Scientist: The target is the C-deglycosylation enzyme beta subunit from the Bacteroidota/Chlorobiota group.

Target sequence: MFEKYMIVENDAENIIENGKVTAFKFGARLPYYRGIALSLVEDIVIKVDGEDVPRETIKFSAHGNTYTLKEMETETEDRWNMGEVAYITVEKEGGLPKGEHKVFMLLNMRIAYLPFPSIRKSEKTVAIA

Starting minibinder sequence: DPYIKEEIKELLEAFEEAGFSKHKDELKKAFAKALEENKGKSLKEKVEALEEAFEKEYEKYSQ

Backbone model:
């Protein structure tokens, strides 16, 4: 449900810190009909051009806050809201080369009244300028 | 099935919150069709079918 809107195609860029490219990021929309607390995000799996991204390099940013996936496990107060663009940052020395890249994203959500995980998947081409 | 009833309740509430209350009967018909087409399937498959039906109806009225 709503997976086709999850990856924001025109919202990807490299991150520069102290004159060095240290990461890249892309925009993501919650593929669900209601917002969820961040602790209900069970996992985020990213692949770029078919290659797995190490889980420890993934960060989630919303509302001026940035979290590792481990930190999200206990974040019961902050939320990913419906229609809201959050940012997925991947720490990677040198970021991504300029040009087009295929980004795969799997989102695993825990929905409290369902006895199984809610999985969303999408793959989109994004451009790094 | 109590999981199916709760899922339908949650989806109907979200539809009303989006301002689509006038179209609630169409959504209920879409849910009934989805459940009939998935009769005998797993709870997960039925929930996914309901969510797909919801998305299709939601997109008709969203801008």

Colleague: All the structures and binding changes here are computed predictions, not experimental observations.

Scientist: Is the Glu13Trp variant, changed in the binder's first helix, a stronger binder?

Colleague: No, it is predicted to bind about as well. Glu13 forms a salt bridge with the target's Arg34, which tryptophan only grazes, and the binder's Glu17 loses its bridge too. These bridges seem dispensable here. The starting design remains the template, the best so far, on which the next step builds.

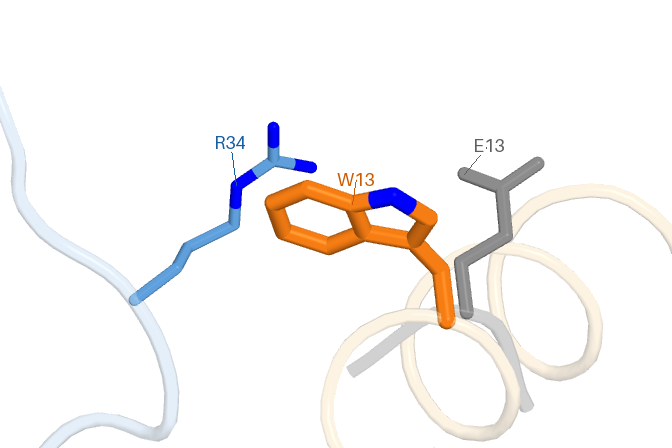
Glu13Trp beside the target's Arg34, with the old side chain gray, the new one orange and target residues blue. Each close-up shows one of several predicted models, with close polar atoms joined by dashes; the text goes by what most predictions agree on, which may be fewer bonds.

Scientist: So if I introduce Ala14Arg and Glu55Arg, does binding go down?

Colleague: Yes, predicted binding drops sharply. Ala14 lies against the target's Tyr33 and Arg34, while Glu55, in helix 3, touches the target's Met1 and Phe2 and hydrogen-bonds to the latter's backbone. The variant cannot be placed reliably, so crowding or repulsion near Arg34 is only a guess.

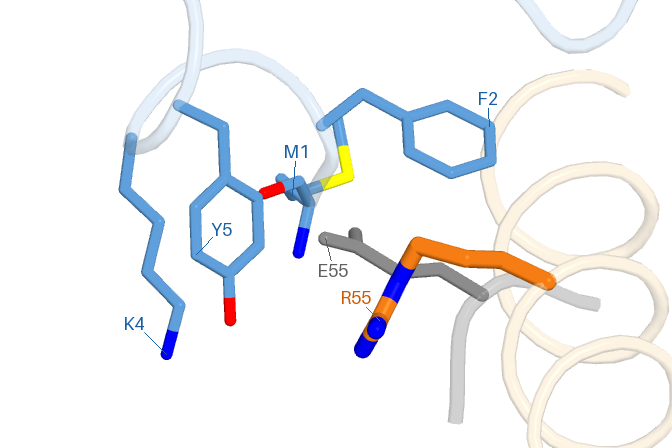
Glu55Arg with the target's Met1, Phe2, Lys4 and Tyr5.

Scientist: Does the variant with Tyr3Trp and Glu7Arg bind more tightly than the template?

Colleague: No, less tightly in the model. Tyr3 rests on the target's Pro115, and Glu7 hydrogen-bonds to the target's Tyr113. No trustworthy arrangement emerges for the variant, leaving the cause unclear.

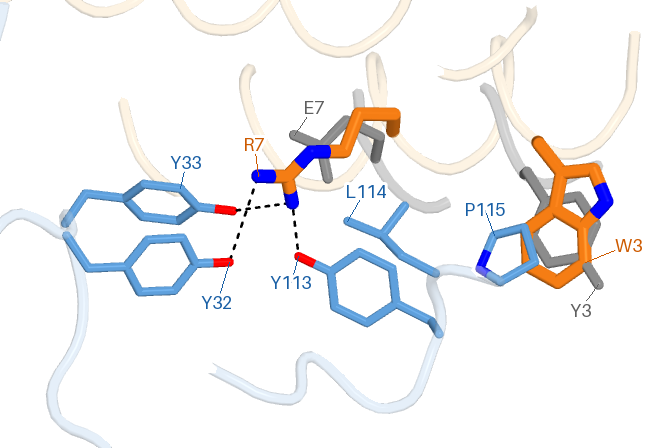
Glu7Arg and Tyr3Trp near the target's Tyr33, Tyr113 and Pro115.

Scientist: If the binder carried Tyr3Phe, Glu6Arg and Glu51Gln, would binding get stronger?

Colleague: Yes, it is predicted to, and this becomes the template. Phe3 reaches the target's Tyr113 as well as Pro115, and Arg6 leans on Tyr113 as glutamate does. Gln51 leaves the target's Met1 and trades a salt bridge with its Arg120 for a hydrogen bond. The binder's Glu7 gains a hydrogen bond to the target's Tyr33 but loses packing against Tyr113. No substitution can be credited alone.

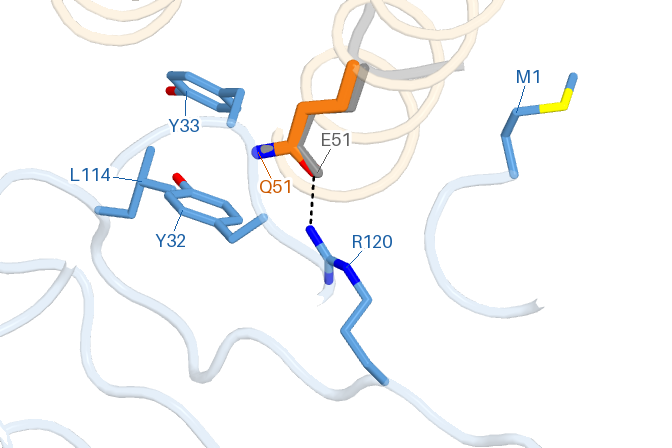
Glu51Gln among the target's Met1, Tyr32, Tyr33 and Arg120.

Scientist: Is the Leu11Ile variant a stronger binder?

Colleague: Yes, stronger by prediction, so Ile11 joins the template. Both side chains meet the target's Tyr33, but now the binder's Glu7 and Gln51 also settle against that ring. Isoleucine branches nearer the backbone, which may let its neighbours fit more closely.

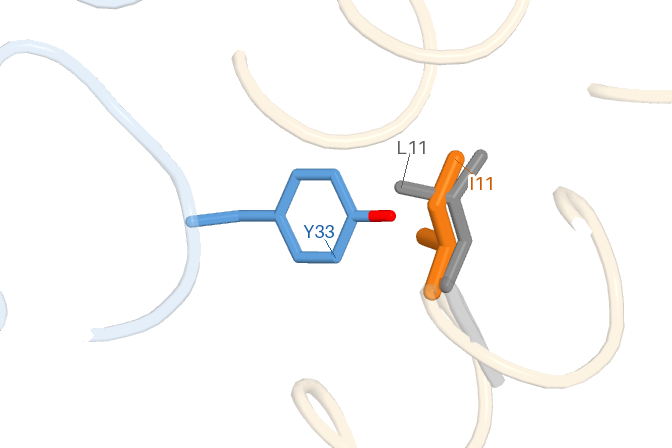
Leu11Ile beside the target's Tyr33.

Scientist: If I introduce Gln51Arg and Phe54Tyr, does binding go down?

Colleague: Yes, it drops in the model. Tyr54 keeps phenylalanine's contacts with the target's Phe2 and Tyr33. Arg51 hydrogen-bonds to the target's Tyr32 and Ser118, but puts a positive charge beside Arg120, glutamine's former partner. That repulsion may outweigh the gains, including a new bridge from the binder's Glu48 to Arg120.

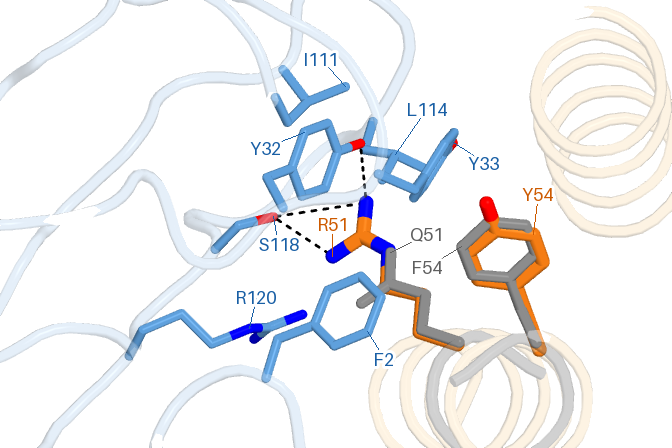
Gln51Arg and Phe54Tyr with the target's Phe2, Tyr32, Tyr33, Ser118 and Arg120.

Scientist: Does the Leu43Val variant bind more tightly than the template?

Colleague: No, less tightly, as computed. Leu43, in helix 3, covers Pro115 and Phe116 in a target loop, whereas valine only brushes Phe116. It is probably too short for this hydrophobic patch.

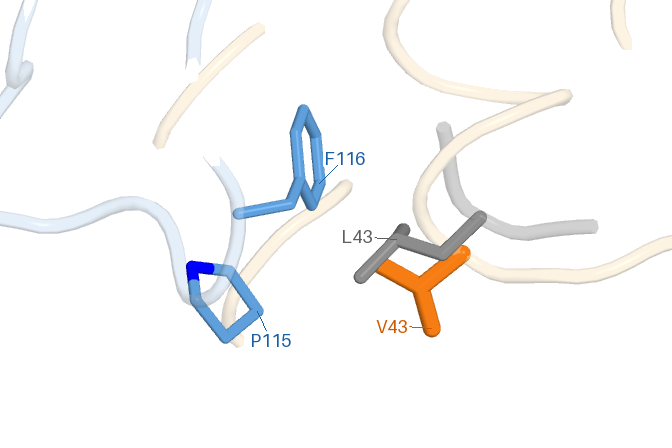
Leu43Val beside the target's Pro115 and Phe116.

Scientist: If the binder carried Ala18Lys and Phe54Ile, would binding strengthen?

Colleague: Yes, predicted binding strengthens, and both enter the template. Lys18 just reaches the target's Met82, where alanine has no steady contact. Ile54 gives up the target's Phe2 but keeps Tyr33, and the binder's Tyr58 now lies against Tyr33 and hydrogen-bonds to its backbone. The smaller residue at 54 may make room for this, offsetting a few lost helix 1 contacts, though this step cannot separate the substitutions.

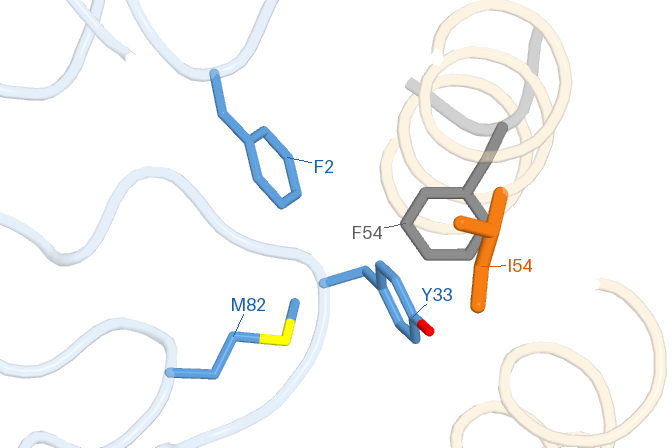
Phe54Ile with the target's Phe2, Tyr33 and Met82.

Scientist: Is the variant with Ala14Asp, Glu48Tyr and Lys56Trp a stronger binder?

Colleague: No, it is modelled as weaker. Position 48 goes from grazing the target's Arg120 to engaging its Phe116 and Ile119 backbone, but position 56 loses the target's Met1. Asp14 keeps alanine's place against the target's Tyr33 and Arg34, where burying a charge may be costly. The binder's Tyr58 also loses the target's Phe2 and Tyr33.

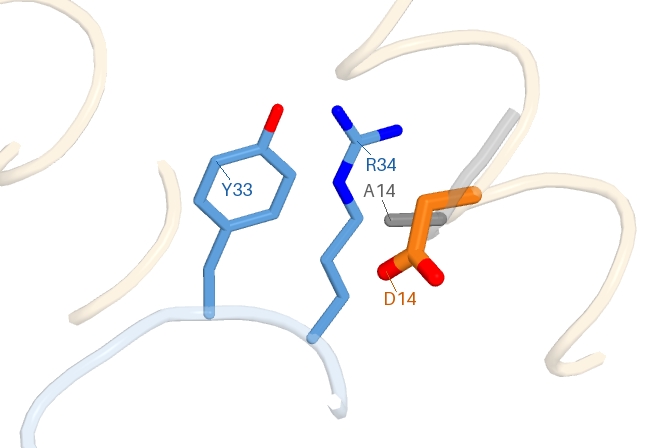
Ala14Asp beside the target's Tyr33 and Arg34.

Scientist: So if I introduce Glu17Ala, Leu43Arg and Tyr58Trp, does binding go down?

Colleague: Yes, the predicted drop is large. Ala17 cannot bridge to the target's Arg34, and Arg43 scarcely meets its Pro115 and Phe116. Trp58 keeps the target's Met82 but loses Phe2 and Tyr33, backbone hydrogen bond included. The separate losses probably add up.

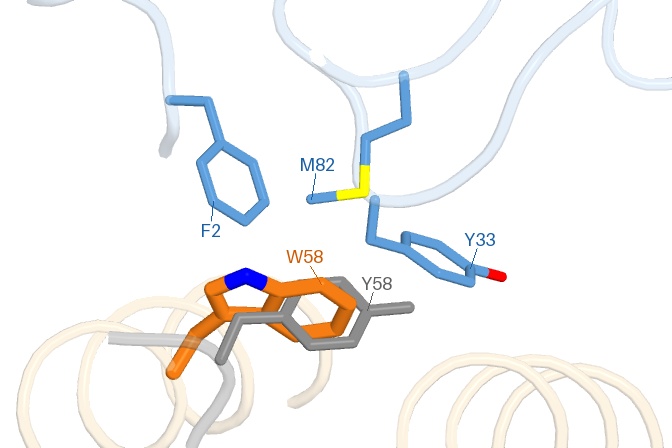
Tyr58Trp with the target's Phe2, Tyr33 and Met82.

Scientist: With Pro2Tyr, Glu45Asp, Lys56Val and Glu57Leu, does the binder hold more tightly than the template?

Colleague: Yes, more tightly in the prediction, and all are carried forward. Val56 touches the target's Met1, as lysine does, and the other positions have no steady contact before or after. However, the binder's Glu52 now hydrogen-bonds to Met1's backbone, its Glu59 touches Met1, and its Gln51 hydrogen-bonds to the target's Tyr32. The benefit may be indirect, through how helix 3 sits.

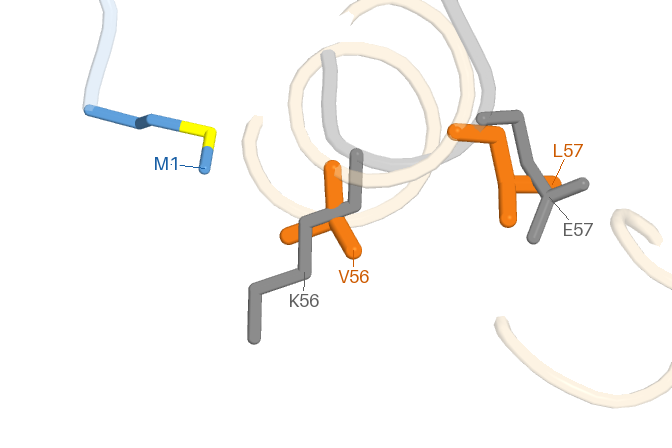
Lys56Val and Glu57Leu with the target's Met1.

Scientist: If the binder carried Glu52Asp and Ile54Phe, would binding get stronger?

Colleague: No, it is expected to weaken instead. The shorter Asp52 loses the hydrogen bond to the target's Met1. Phe54 adds contacts with the target's Phe2 and Met82, yet the binder's Tyr58 lets go of the target's Tyr33. That fits the idea that a ring at 54 hinders Tyr58.

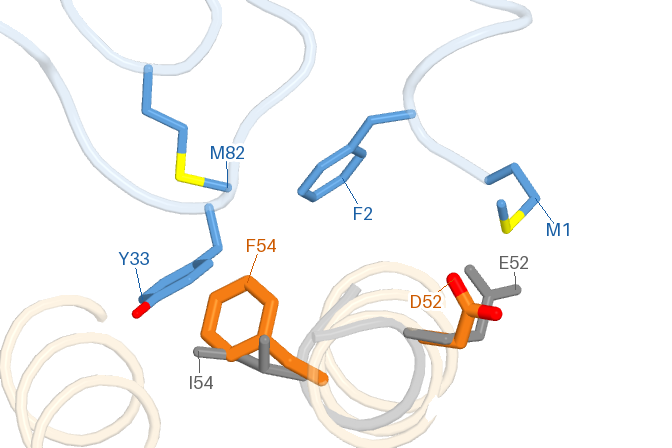
Ile54Phe and Glu52Asp with the target's Met1, Phe2, Tyr33 and Met82.

Scientist: Do Glu7Ser, Ile11Asn, Glu17Asp and Lys44Arg make a stronger binder?

Colleague: No, a far weaker one by prediction. Ser7 loses the hydrogen bonds to the target's Tyr33 and Tyr113, and Asp17 loses the bridge to its Arg34. Asn11 hydrogen-bonds to Tyr33 but replaces a hydrophobic neighbour of that ring. Arg44 keeps the target's Phe116 and adds a bond to its Pro117 backbone, apparently too little compensation.

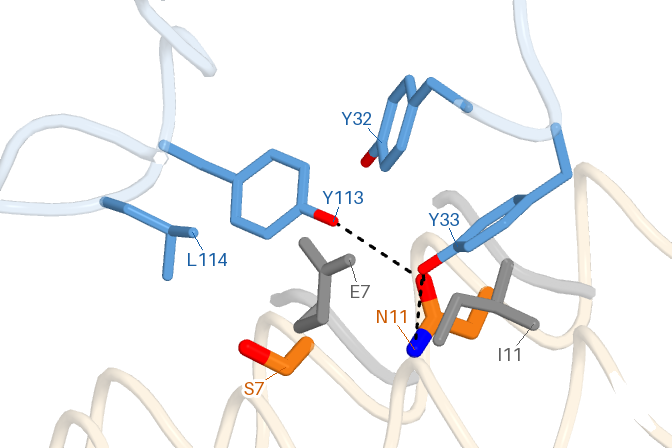
Glu7Ser and Ile11Asn near the target's Tyr33, Tyr113 and Leu114.

Scientist: If I introduce Phe3Tyr, Glu10Met and Glu52Asp, does binding go down?

Colleague: Yes, computed binding drops. Tyr3 keeps the target's Pro115. Met10 stays against the target's Tyr113 but loses glutamate's salt bridge and backbone hydrogen bond with its Arg34, while Asp52 leaves the target's Met1. Either loss could matter.

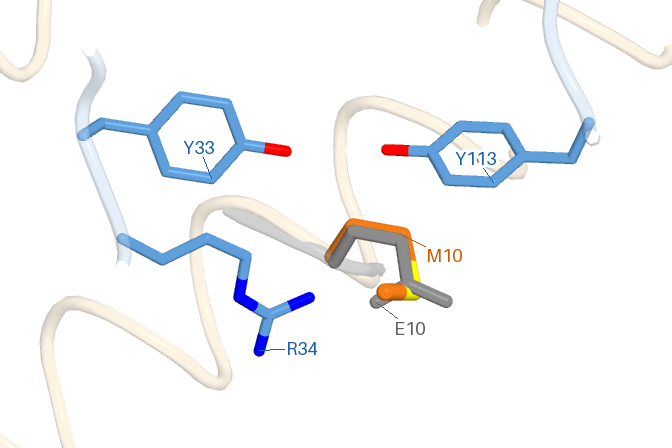
Glu10Met with the target's Tyr33, Arg34 and Tyr113.

Scientist: Does the Glu7Lys variant bind more tightly than the template?

Colleague: No, far less tightly in the model. Lysine still hydrogen-bonds to the target's Tyr33 and Tyr113, and adds Tyr32. But it stops packing against Tyr33, and the binder's Gln51 loses its bonds to the target's Tyr32 and Arg120. Reversing the charge seems to upset a polar network shared by both helices.

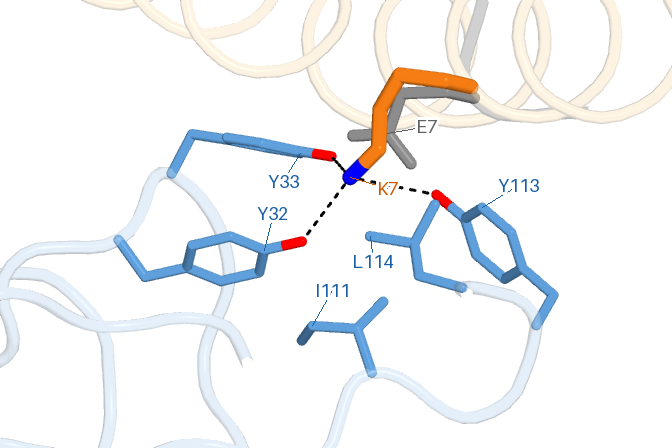
Glu7Lys among the target's Tyr32, Tyr33 and Tyr113.

Scientist: If the binder carried Phe3Tyr, Glu10Leu and Glu55Asp, would binding strengthen?

Colleague: No, it is predicted to weaken greatly. Tyr3 keeps the target's Pro115, and Asp55 keeps its Met1 and Phe2, adding a backbone hydrogen bond. However, the binder's Leu10 and Ala14 lose the target's Arg34, and Glu7 loses the target's Tyr113, suggesting that helix 1 loosens.

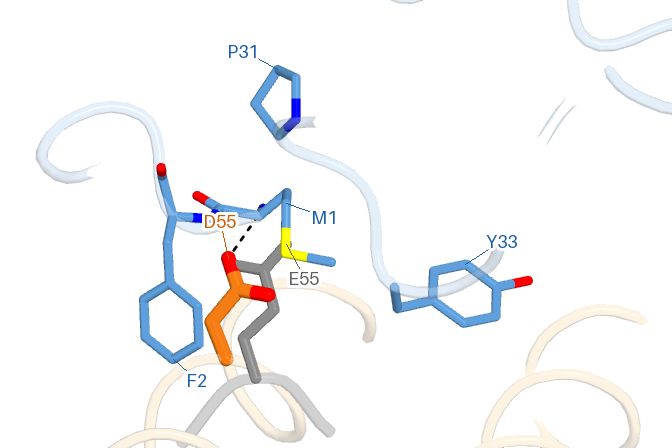
Glu55Asp with the target's Met1, Phe2, Pro31 and Tyr33.

Scientist: Is the variant with Phe3Tyr and Gln51Glu a stronger binder?

Colleague: No, the prediction is weaker. Tyr3 again keeps the target's Pro115. Glu51 forms a salt bridge with the target's Arg120 but loses its Tyr32. The binder's Glu7 and Glu52 also lose hydrogen bonds to the target's Tyr33 and Met1, respectively. A neutral amide may suit this network better than a charge.

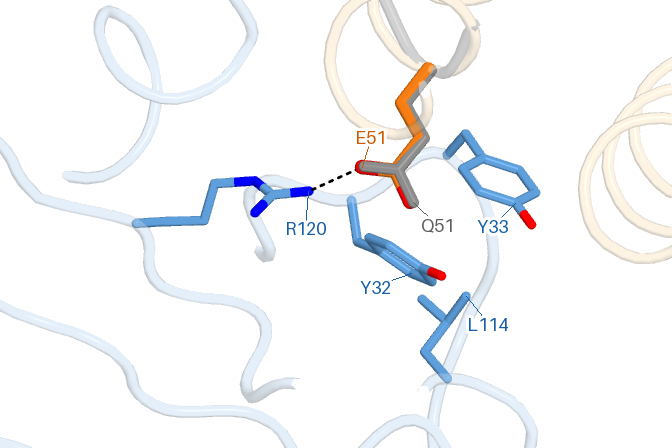
Gln51Glu with the target's Tyr32, Tyr33 and Arg120.

Scientist: So if I introduce Phe3Val and Gln51Leu, does binding go down?

Colleague: Yes, modelled binding drops. Val3 still meets the target's Pro115, and Leu51 its Tyr33, but leucine's side chain cannot hydrogen-bond to the target's Tyr32 or Arg120. The binder's Glu52 also loses its bond to the target's Met1. Packing alone seems insufficient at 51.

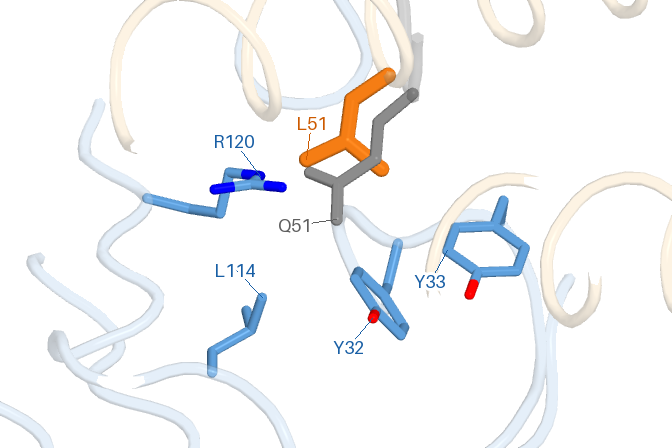
Gln51Leu with the target's Tyr32, Tyr33 and Arg120.

Scientist: Does the variant with Arg6Leu, Glu10Gly and Glu59Trp bind more tightly than the template?

Colleague: No, much less tightly, as predicted. Leu6 mostly withdraws from the target's Tyr113, and Gly10 loses that contact and the bonds to its Arg34. Trp59 still touches the target's Tyr5 but gives up their hydrogen bond and the target's Met1. Glycine may also destabilize the helix.

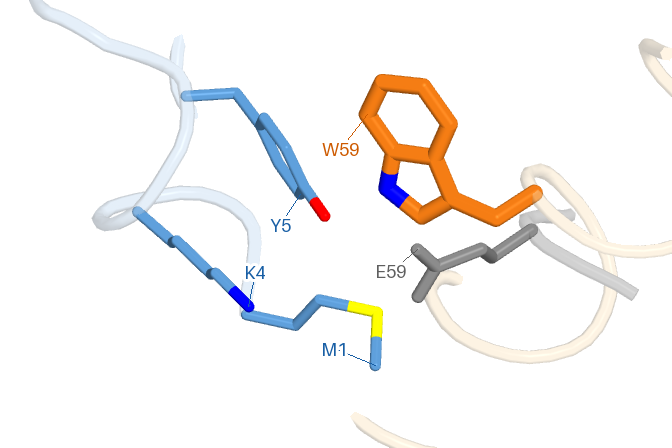
Glu59Trp with the target's Met1, Lys4 and Tyr5.

Scientist: Which design is best overall?

Colleague: The template carrying Pro2Tyr, Tyr3Phe, Glu6Arg, Leu11Ile, Ala18Lys, Glu45Asp, Glu51Gln, Phe54Ile, Lys56Val and Glu57Leu. It is predicted to bind far better than the start, with a confidently modelled interface.

Its sequence is: DYFIKREIKEILEAFEEKGFSKHKDELKKAFAKALEENKGKSLKDKVEALQEAIEVLYEKYSQ

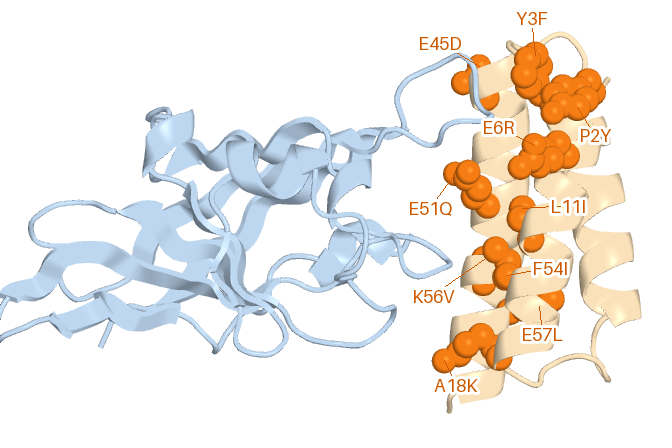
The final complex, with the target pale blue, the binder pale orange and side chains that differ from the start as orange spheres.

Scientist: What does this target want from a binder?

Colleague: The predictions favor surrounding the target's Tyr33 with helices 1 and 3. Single substitutions give the clearest guidance: glutamate over lysine at binder position 7, bonding to the target's Tyr33 and Tyr113; isoleucine over leucine at 11, against Tyr33; and leucine over valine at 43, reaching the target's Pro115 and Phe116.

Less certainly, the combined steps favor Glu10 and a small Ala14 facing the target's Arg34, a neutral Gln51 linking its Tyr32 and Arg120, and a compact Ile54 that leaves Tyr58 free to engage Tyr33. Glutamates at 52, 55 and 59 suit the start of the target chain, while position 13 tolerates losing its charge.

The predictions argue against positive charges at 7 or 51, uncharged residues at 10, a ring at 54, and shortening side chains that need their reach. Extra contacts appear to help little when they displace the hydrogen bonds around the target's Tyr32 and Tyr33.